# A two-helix minibinder on the surface of Prp

The starting design is a minibinder of 73 residues that lays two helices, joined by a loop, against a largely helical face of Prp, a ribosomal processing cysteine protease from Streptococcus.

Target sequence: MIQAIFTKDASGWSEMTITGHAGSGEYGFDVICASVSMLALNFANSVEAMTQKMPQVEMVDDGGYLVIQKPHNLTKADDTVWQTLFESVVIGLENLAENESDYVATPVIRQCSTKGKTHD

Starting binder sequence: SRVDREYRSFVRAVTAIFANIAVAVRIAVRRRGVPPEVGERIYDVAKPNLDRNLAILLAALRADRRARKAALQ

Backbone model:
């Protein structure tokens, strides 16, 4: 089953984690896995094209784990691009979970409310 | 037929996953105060790429539908 976790902090969307989208040989599930992977990677590529800054992307070779994190030091204008494109992915995964609940879990929204220093 | 019902279900799901950029831009403009011209630029860059990905997946679904129907002959 595909699971998505979308992380939001005080500045907006900051990270997505998608798991369980490794192909299994099952036709329907494999189509859904490919769709999710293409949506997420298209998002990262579109961010780079518009901002000149590549998001941090972590993935395993078999496609069962994908993390995309906001680049550091985005300008206000670049952050607008990131937030808007990120929202499109959130809506897409929410719609997919409604339509294909056997394959895709309802996305989890994680609130990361730490505004202060990340370390001392 | 079962093949056709499954095909239509996957077409609907795949279409829905890639058809959200207009909604996302509207949210950015309406709720976050993004200037409309900035929203239009985001849409103009993102939409063609999303449409291309959708077209690839729909072509794959049509090919699989044909193969599955042929296997039932």
């Amino acid at each position: 089953m595909i699971q998505a976790i979308f992380t939001k902090d005080a500045s907006g969307w900051s990270e997505m984690t998608i798991t369980g989208h490794a192909g299994s040989g099952e036709y329907g599930f494999d189509v859904i896995c490919a769709s999710v992977s293409m949506l997420a990677l298209n998002f990262a590529n579109s961010v780079e094209a518009m901002t000149q800054k590549m998001p941090q992307v972590e993935m395993v070779d078999d496609g069962g784990y994908l993390v995309i994190q906001k680049p550091h030091n985005l300008t206000k204008a670049d952050d607008t691009v990131w937030q808007t494109l990120f929202e499109s992915v959130v809506i897409g995964l929410e719609n997919l979970a409604e339509n294909e609940s056997d394959y895709v879990a309802t996305p989890v929204i994680r609130q990361c409310s730490t505004k202060g220093k990340t370390h001392d | 037929s079962r093949v056709d019902r499954e095909y239509r279900s996957f077409v609907r799901a795949v279409t829905a996953i890639f058809a959200n950029i207009a909604v996302a831009v509207r949210i950015a403009v309406r709720r976050r105060g993004v200037p409309p011209e900035v929203g239009e630029r985001i849409y103009d860059v993102a939409k063609p790429n999303l449409d291309r990905n959708l077209a690839i997946l729909l072509a794959a679904l049509r090919a699989d539908r044909r193969a599955r129907k042929a296997a039932l002959q």

Binder helix 1 runs from the loop around target Y27, past target S35 and L39, and along the target helix bearing I91, S88 and T84. Helix 2 returns across target M50, M38 and V31.

All structures and outcomes here are predictions from a model, untested by experiment. Each candidate is made from, and compared with, the best design so far, called the reference. Edits always name binder residues.

## The middle of helix 1

The first candidate carries F18T, replacing a phenylalanine that rests against target S35 and L39. It is a better predicted binder and becomes the reference.

T18 has no persistent contact with the target. Elsewhere, binder N53 gains a hydrogen bond to the backbone of target M38 and binder L57 reaches target A34, while contacts with target T80 and V81 lapse. Removing the bulky ring may let helix 2 settle more comfortably, which suggests that a side chain can touch the target and still be in the way.

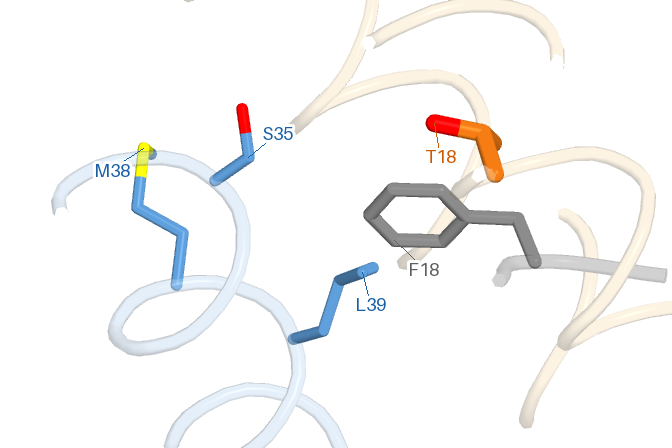
F18T beside target S35, M38 and L39, with the old side chain in gray, the new one in orange and target residues in blue. Throughout, dashed lines are the polar contacts of just the one model drawn; the text counts only contacts that most of the models share.

The next edit, I21Q, changes an isoleucine lying against target L39 and G92. It is expected to enhance affinity and joins T18 in the reference.

Q21 still touches target L39 and forms hydrogen bonds to the backbone and side chain of target S88. Binder I17, V34 and L61 also pick up contacts with target S35, T80 and F29, respectively. Glutamine probably suits this mixed site because its methylene groups can cover the leucine while its amide finds polar partners.

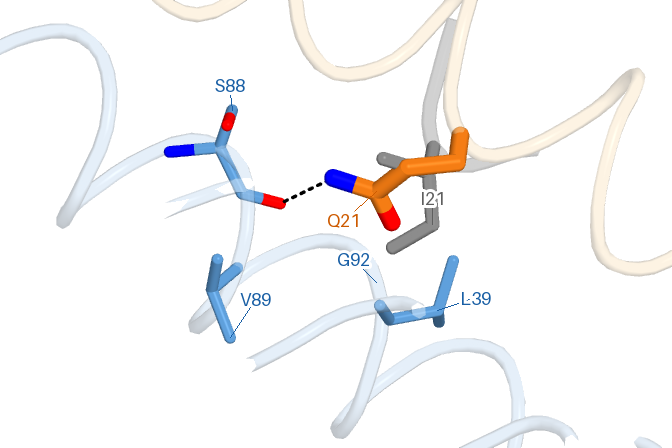
I21Q among target L39, S88, V89 and G92.

## The end of helix 1 and the flanks of the interface

R32H alters an arginine that lies across target Q83 and T84 at the end of helix 1. The candidate is much less likely to bind, by the model, and is set aside.

The binder can no longer be placed reliably on the target, so there are no new contacts to interpret. A rigid imidazole ring may fit this spot poorly, but that is conjecture.

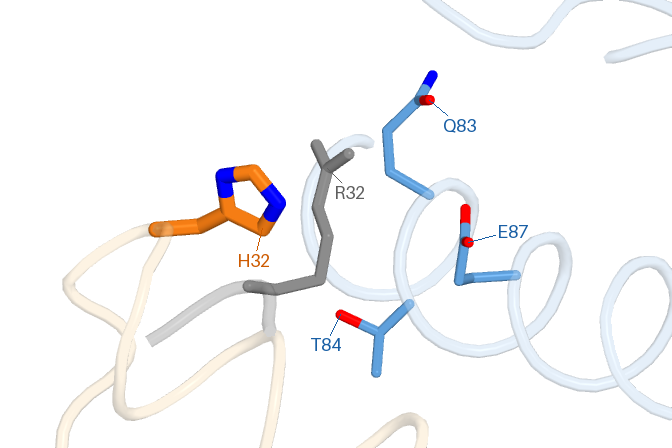
R32H near target Q83, T84 and E87.

A16R puts a long, charged side chain in place of an alanine that has no lasting contact with the target. The edit is predicted to be neutral and is not kept.

R16 also finds no stable partner, and binder F10 loses touch with target G25. Although target E100 is in the vicinity, a nearby opposite charge does not guarantee a salt bridge.

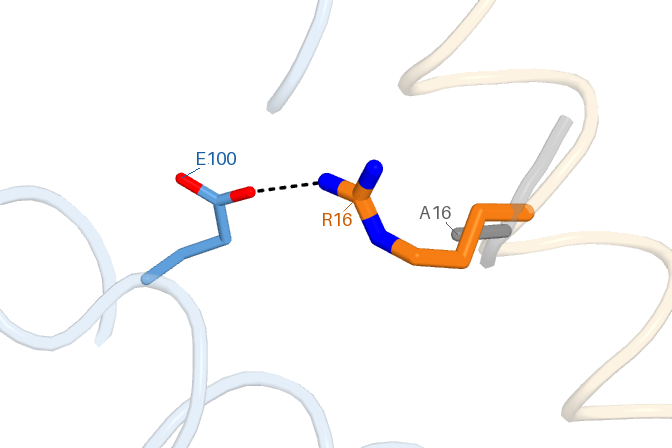
A16R shown with target E100.

On helix 2, N49F replaces an asparagine that hydrogen-bonds to target S46. The calculation neither favors nor disfavors it, so N49 stays.

The ring spreads over target N42, N45, S46 and A49. Farther away, the binder gains contacts with target Y27 and G28 and loses those with G25 and F29. The broader packing, on a mostly polar patch, may only repay the lost hydrogen bond.

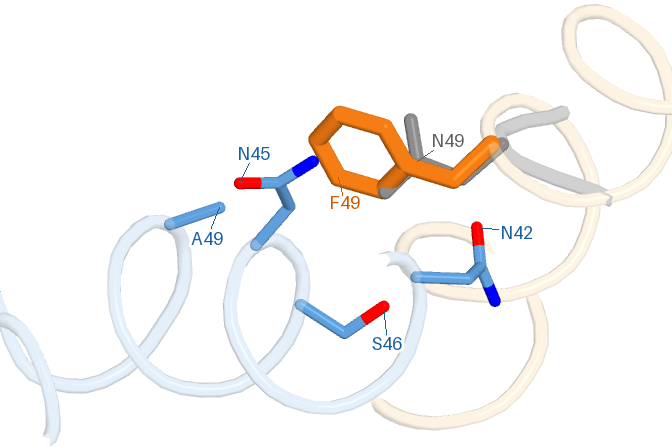
N49F against target N42, N45, S46 and A49.

R32L returns to the arginine over target Q83 and T84. This candidate is about as likely to bind as the reference, by the model, and is not carried forward.

Leucine covers the same residues, while binder I42 gains target V81 and binder R41 loses target M50. Position 32 apparently does not need a positive charge, so loss of charge alone is unlikely to explain the histidine result.

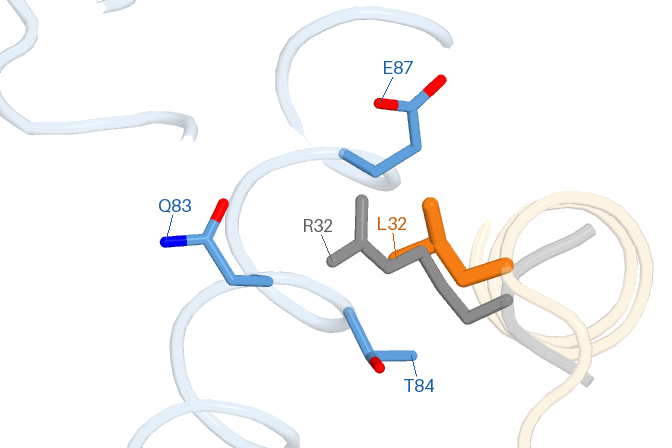
R32L beside target Q83, T84 and E87.

## Along the target helix bearing S88 and N95

The next candidate combines V25H and A71Y. In the reference, binder V25 sits against target S88 and binder A71 against target Y27. The pair is predicted to be deleterious and is dropped.

H25 touches and hydrogen-bonds to target S88, but binder Q21 loses its bond to that serine's side chain, and binder V29 leaves target T84. Y71 makes no sustained contact, while binder R41 gains a hydrogen bond to the backbone of target A49. Histidine may be competing with Q21 for the serine, although either edit could be responsible for the outcome.

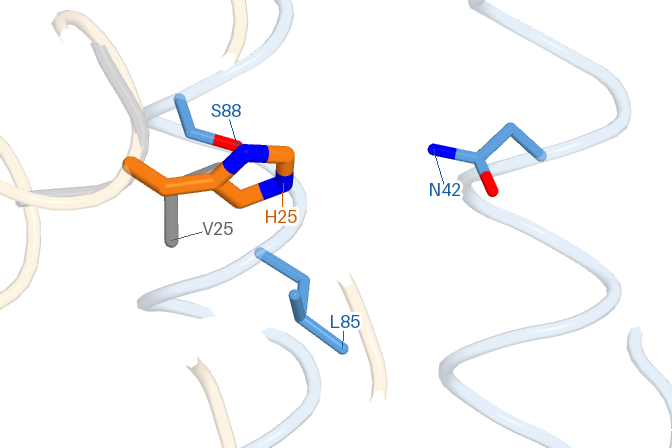
V25H with target N42, L85 and S88.

N20Q lengthens an asparagine that, in the reference, only grazes target N95 and N99. It is expected to leave affinity about the same, and the reference stands.

Q20 merely brushes target N95. Binder N53 gains a hydrogen bond to target N42, and binder F10 loses target G25. An extra methylene seems to matter little at so loosely engaged a position.

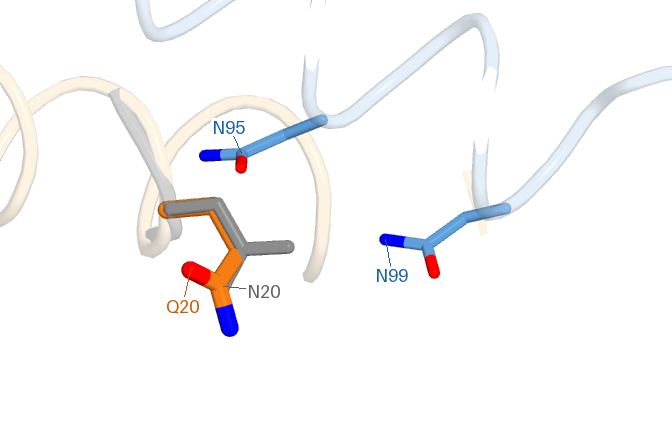
N20Q near target N95 and N99.

## The target loop around Y27 and the track of helix 2

F10L and R41Y are made together. Binder F10 lies against target S24, G25 and V31, and binder R41 against target M50. The candidate is a far poorer predicted binder, and neither edit is kept.

L10 touches target Y27 and V31, Y41 remains on target M50, and binder A60 and L61 both lose target F29. These modest shifts do not readily explain so large a drop, and the two edits cannot be judged separately.

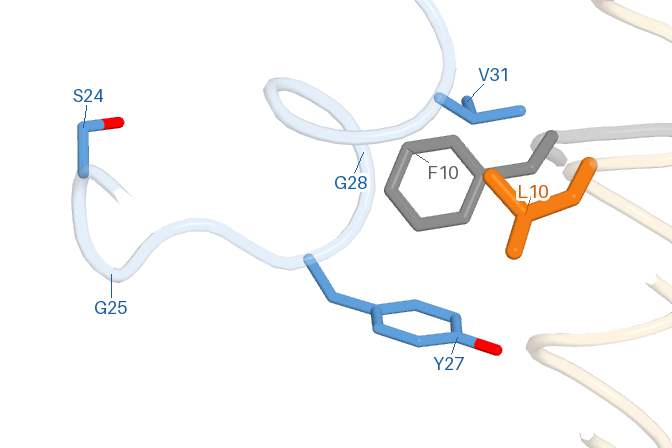
F10L beside target S24, G25, Y27, G28 and V31.

Another pair, F10G and N53G, removes the same phenylalanine from target S24, G25 and V31, along with an asparagine resting on target M38. The candidate is favored by the calculation and becomes the reference, which now holds both glycines, T18 and Q21.

G10 makes only glancing contact with target V31, as does G53 with target M38 and N42. No gain elsewhere accounts for the result. Relief of crowding is one possibility, but neither edit is tested alone. Glycine usually destabilizes helices, so this is a poor basis for a general rule.

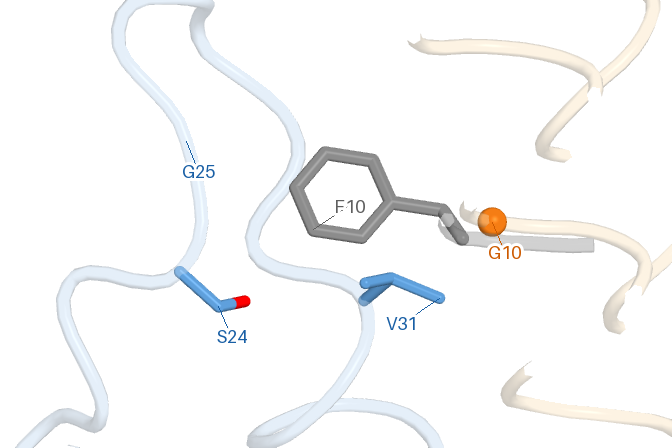
F10G with target S24, G25 and V31.

## Helix 2 opposite target S46

N49Q extends an asparagine that now lies against target N42, shares a backbone hydrogen bond with it, and also hydrogen-bonds to target S46. The edit is predicted to be neutral and is not adopted.

Q49 preserves the interactions with target N42 but gives up the bond to S46, while binder I56 gains target M38. Taken with N49F, this suggests that the serine bond is replaceable.

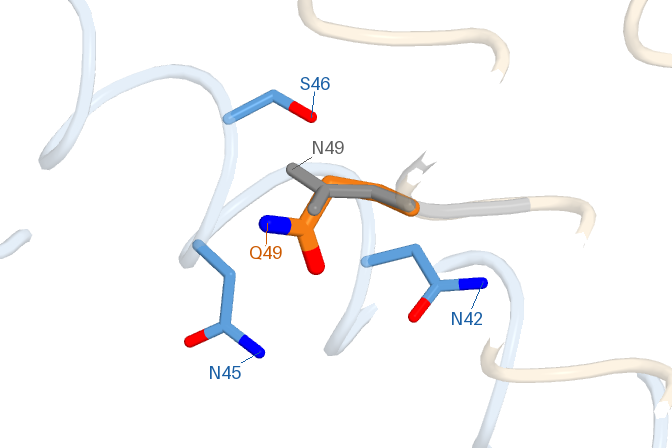
N49Q facing target N42, N45 and S46.

A46E changes an alanine in light contact with target S46 and L85. It is strongly disfavored by the calculation, and the alanine stays.

The model finds no dependable bound arrangement for this candidate. Judging from the reference, glutamate would probably push bulk and charge into a tight space beside a leucine. A residue with little contact can matter because it is small.

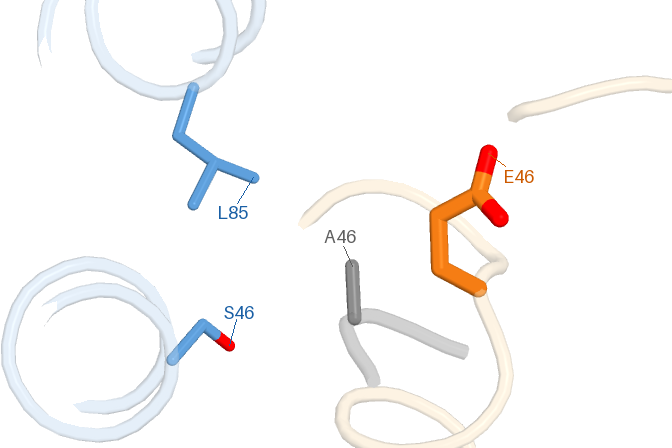
A46E laid onto the reference's pose, with target S46 and L85.

## Helix 1 opposite target Q83 to I91

V25L and V29I enlarge two valines, which touch target S88 and T84, respectively. The candidate is a comparable predicted binder, so both valines remain.

Each new side chain keeps its predecessor's partner, while binder A24 loses target S88 and binder V34 loses target T80. The extra carbon appears to be accommodated without reaching anything new.

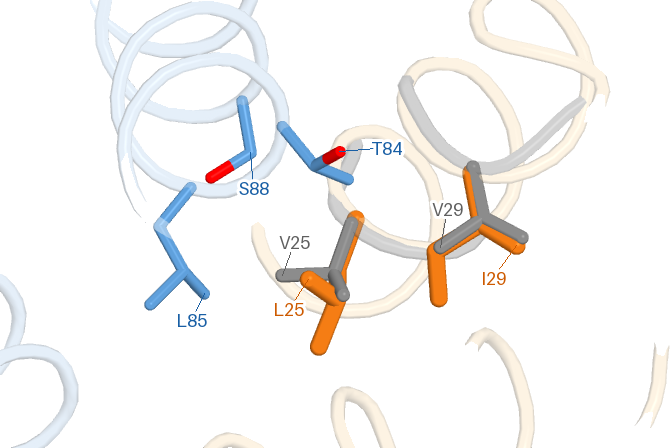
V25L and V29I along target T84, L85 and S88.

E6Q and R32N alter opposite ends of helix 1, where binder E6 leans on target Y27 and binder R32 on target Q83 and T84. Together they are expected to have little effect on affinity, and they are not retained.

Q6 stays against target Y27 and adds a backbone hydrogen bond to it. N32 exchanges the arginine's packing for a hydrogen bond to target T84. Position 32 again seems able to do without arginine, though the two edits could be offsetting each other.

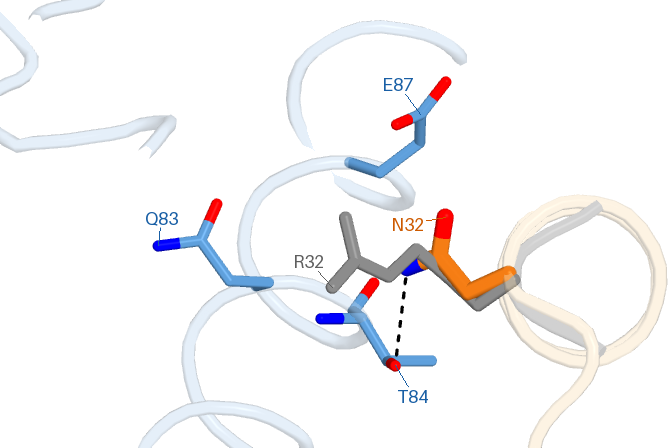
R32N next to target Q83, T84 and E87.

I27W replaces an isoleucine that sits on target I91. By the model, the candidate is no more or less likely to bind, and the reference is unchanged.

Despite its size, tryptophan only skims target I91. There is probably no pocket here to receive a large ring.

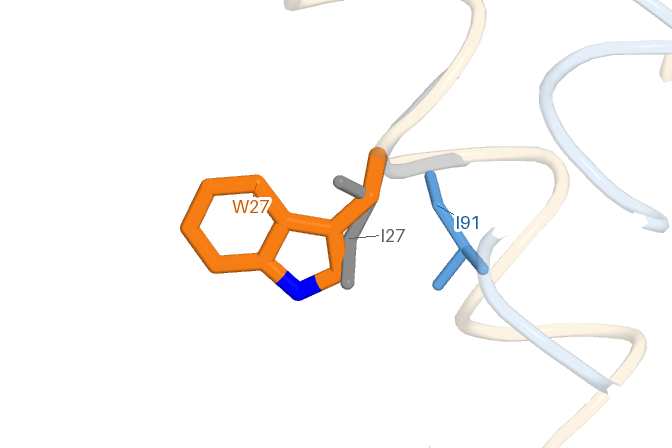
I27W beside target I91.

A28N is paired with N49Y. Binder A28 nestles among target T84, E87 and S88, while binder N49 touches target N42 and has hydrogen bonds with it and target S46. The pair is expected to reduce affinity sharply and is discarded.

N28 hydrogen-bonds to the backbone of target T84 and touches target E87 and I91. Y49 keeps the backbone bond with target N42 and covers target N42, N45 and S46. Binder R32 gains a salt bridge to target E87, but binder A24 and V25 both leave target S88, and binder E6 leaves target Y27.

Since position 49 accepts phenylalanine and glutamine, a plausible reading is that the larger residue at 28 displaces helix 1. Without either edit alone, that remains an inference.

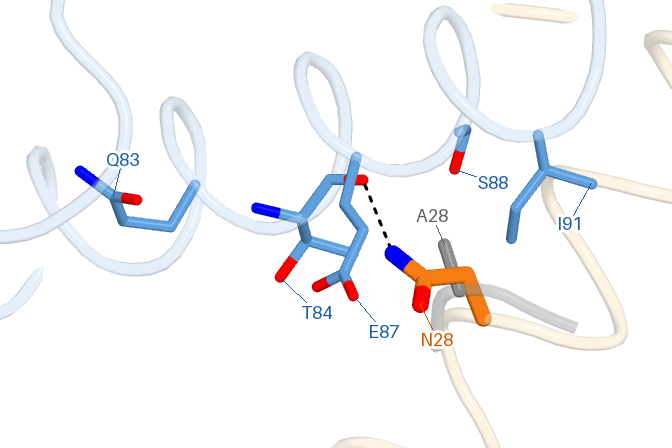
A28N among target Q83, T84, E87, S88 and I91.

## The interface as a whole

The best design overall carries F10G, F18T, I21Q and N53G. It is a far better predicted binder than the starting design, and its interface is modelled with confidence.

Final binder sequence: SRVDREYRSGVRAVTAITANQAVAVRIAVRRRGVPPEVGERIYDVAKPNLDRGLAILLAALRADRRARKAALQ

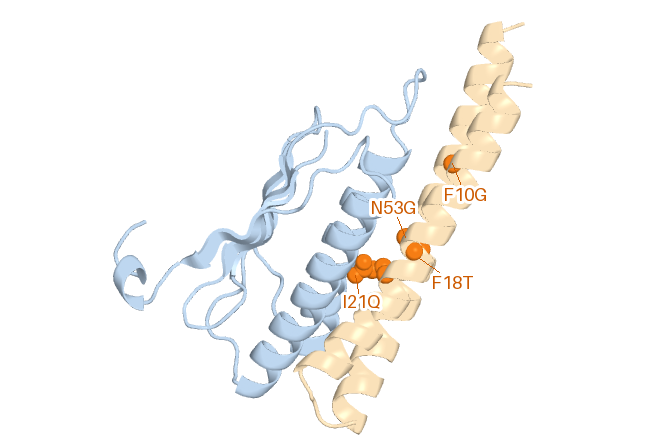
The final complex, with the target in pale blue, the binder in pale orange and side chains that differ from the start as orange spheres.

The predictions favor a mostly aliphatic binding face with a few well-placed polar groups. On helix 1, binder I17 covers target S35, L39 and L96, while binder A24, V25, I27, A28 and V29 line the target helix from T84 to I91. Glutamine is preferred to isoleucine at binder position 21, where it touches target L39 and hydrogen-bonds to the backbone of target S88. Binder R31 adds a salt bridge to target E87.

On helix 2, binder R41, I42 and V45 gather around target M50, and binder L57 covers target A34, S35 and M38. Binder N49 meets target N42 and S46, though glutamine or phenylalanine serves about as well. Binder E6 and R68 both rest on target Y27. Several of these positions, including I17, R31, I42 and L57, are never varied, so their roles rest on modelled contacts alone.

The calculation also favors less bulk in places: threonine over phenylalanine at binder position 18, and glycines at 10 and 53 taken together. It argues against glutamate at 46 and against histidine at 32, where arginine and leucine both fit. The pairs V25H with A71Y, F10L with R41Y, and A28N with N49Y are also disfavored. Where the binder's helices run close to Prp, as at A46 and probably A28, the predictions favor keeping the side chain small.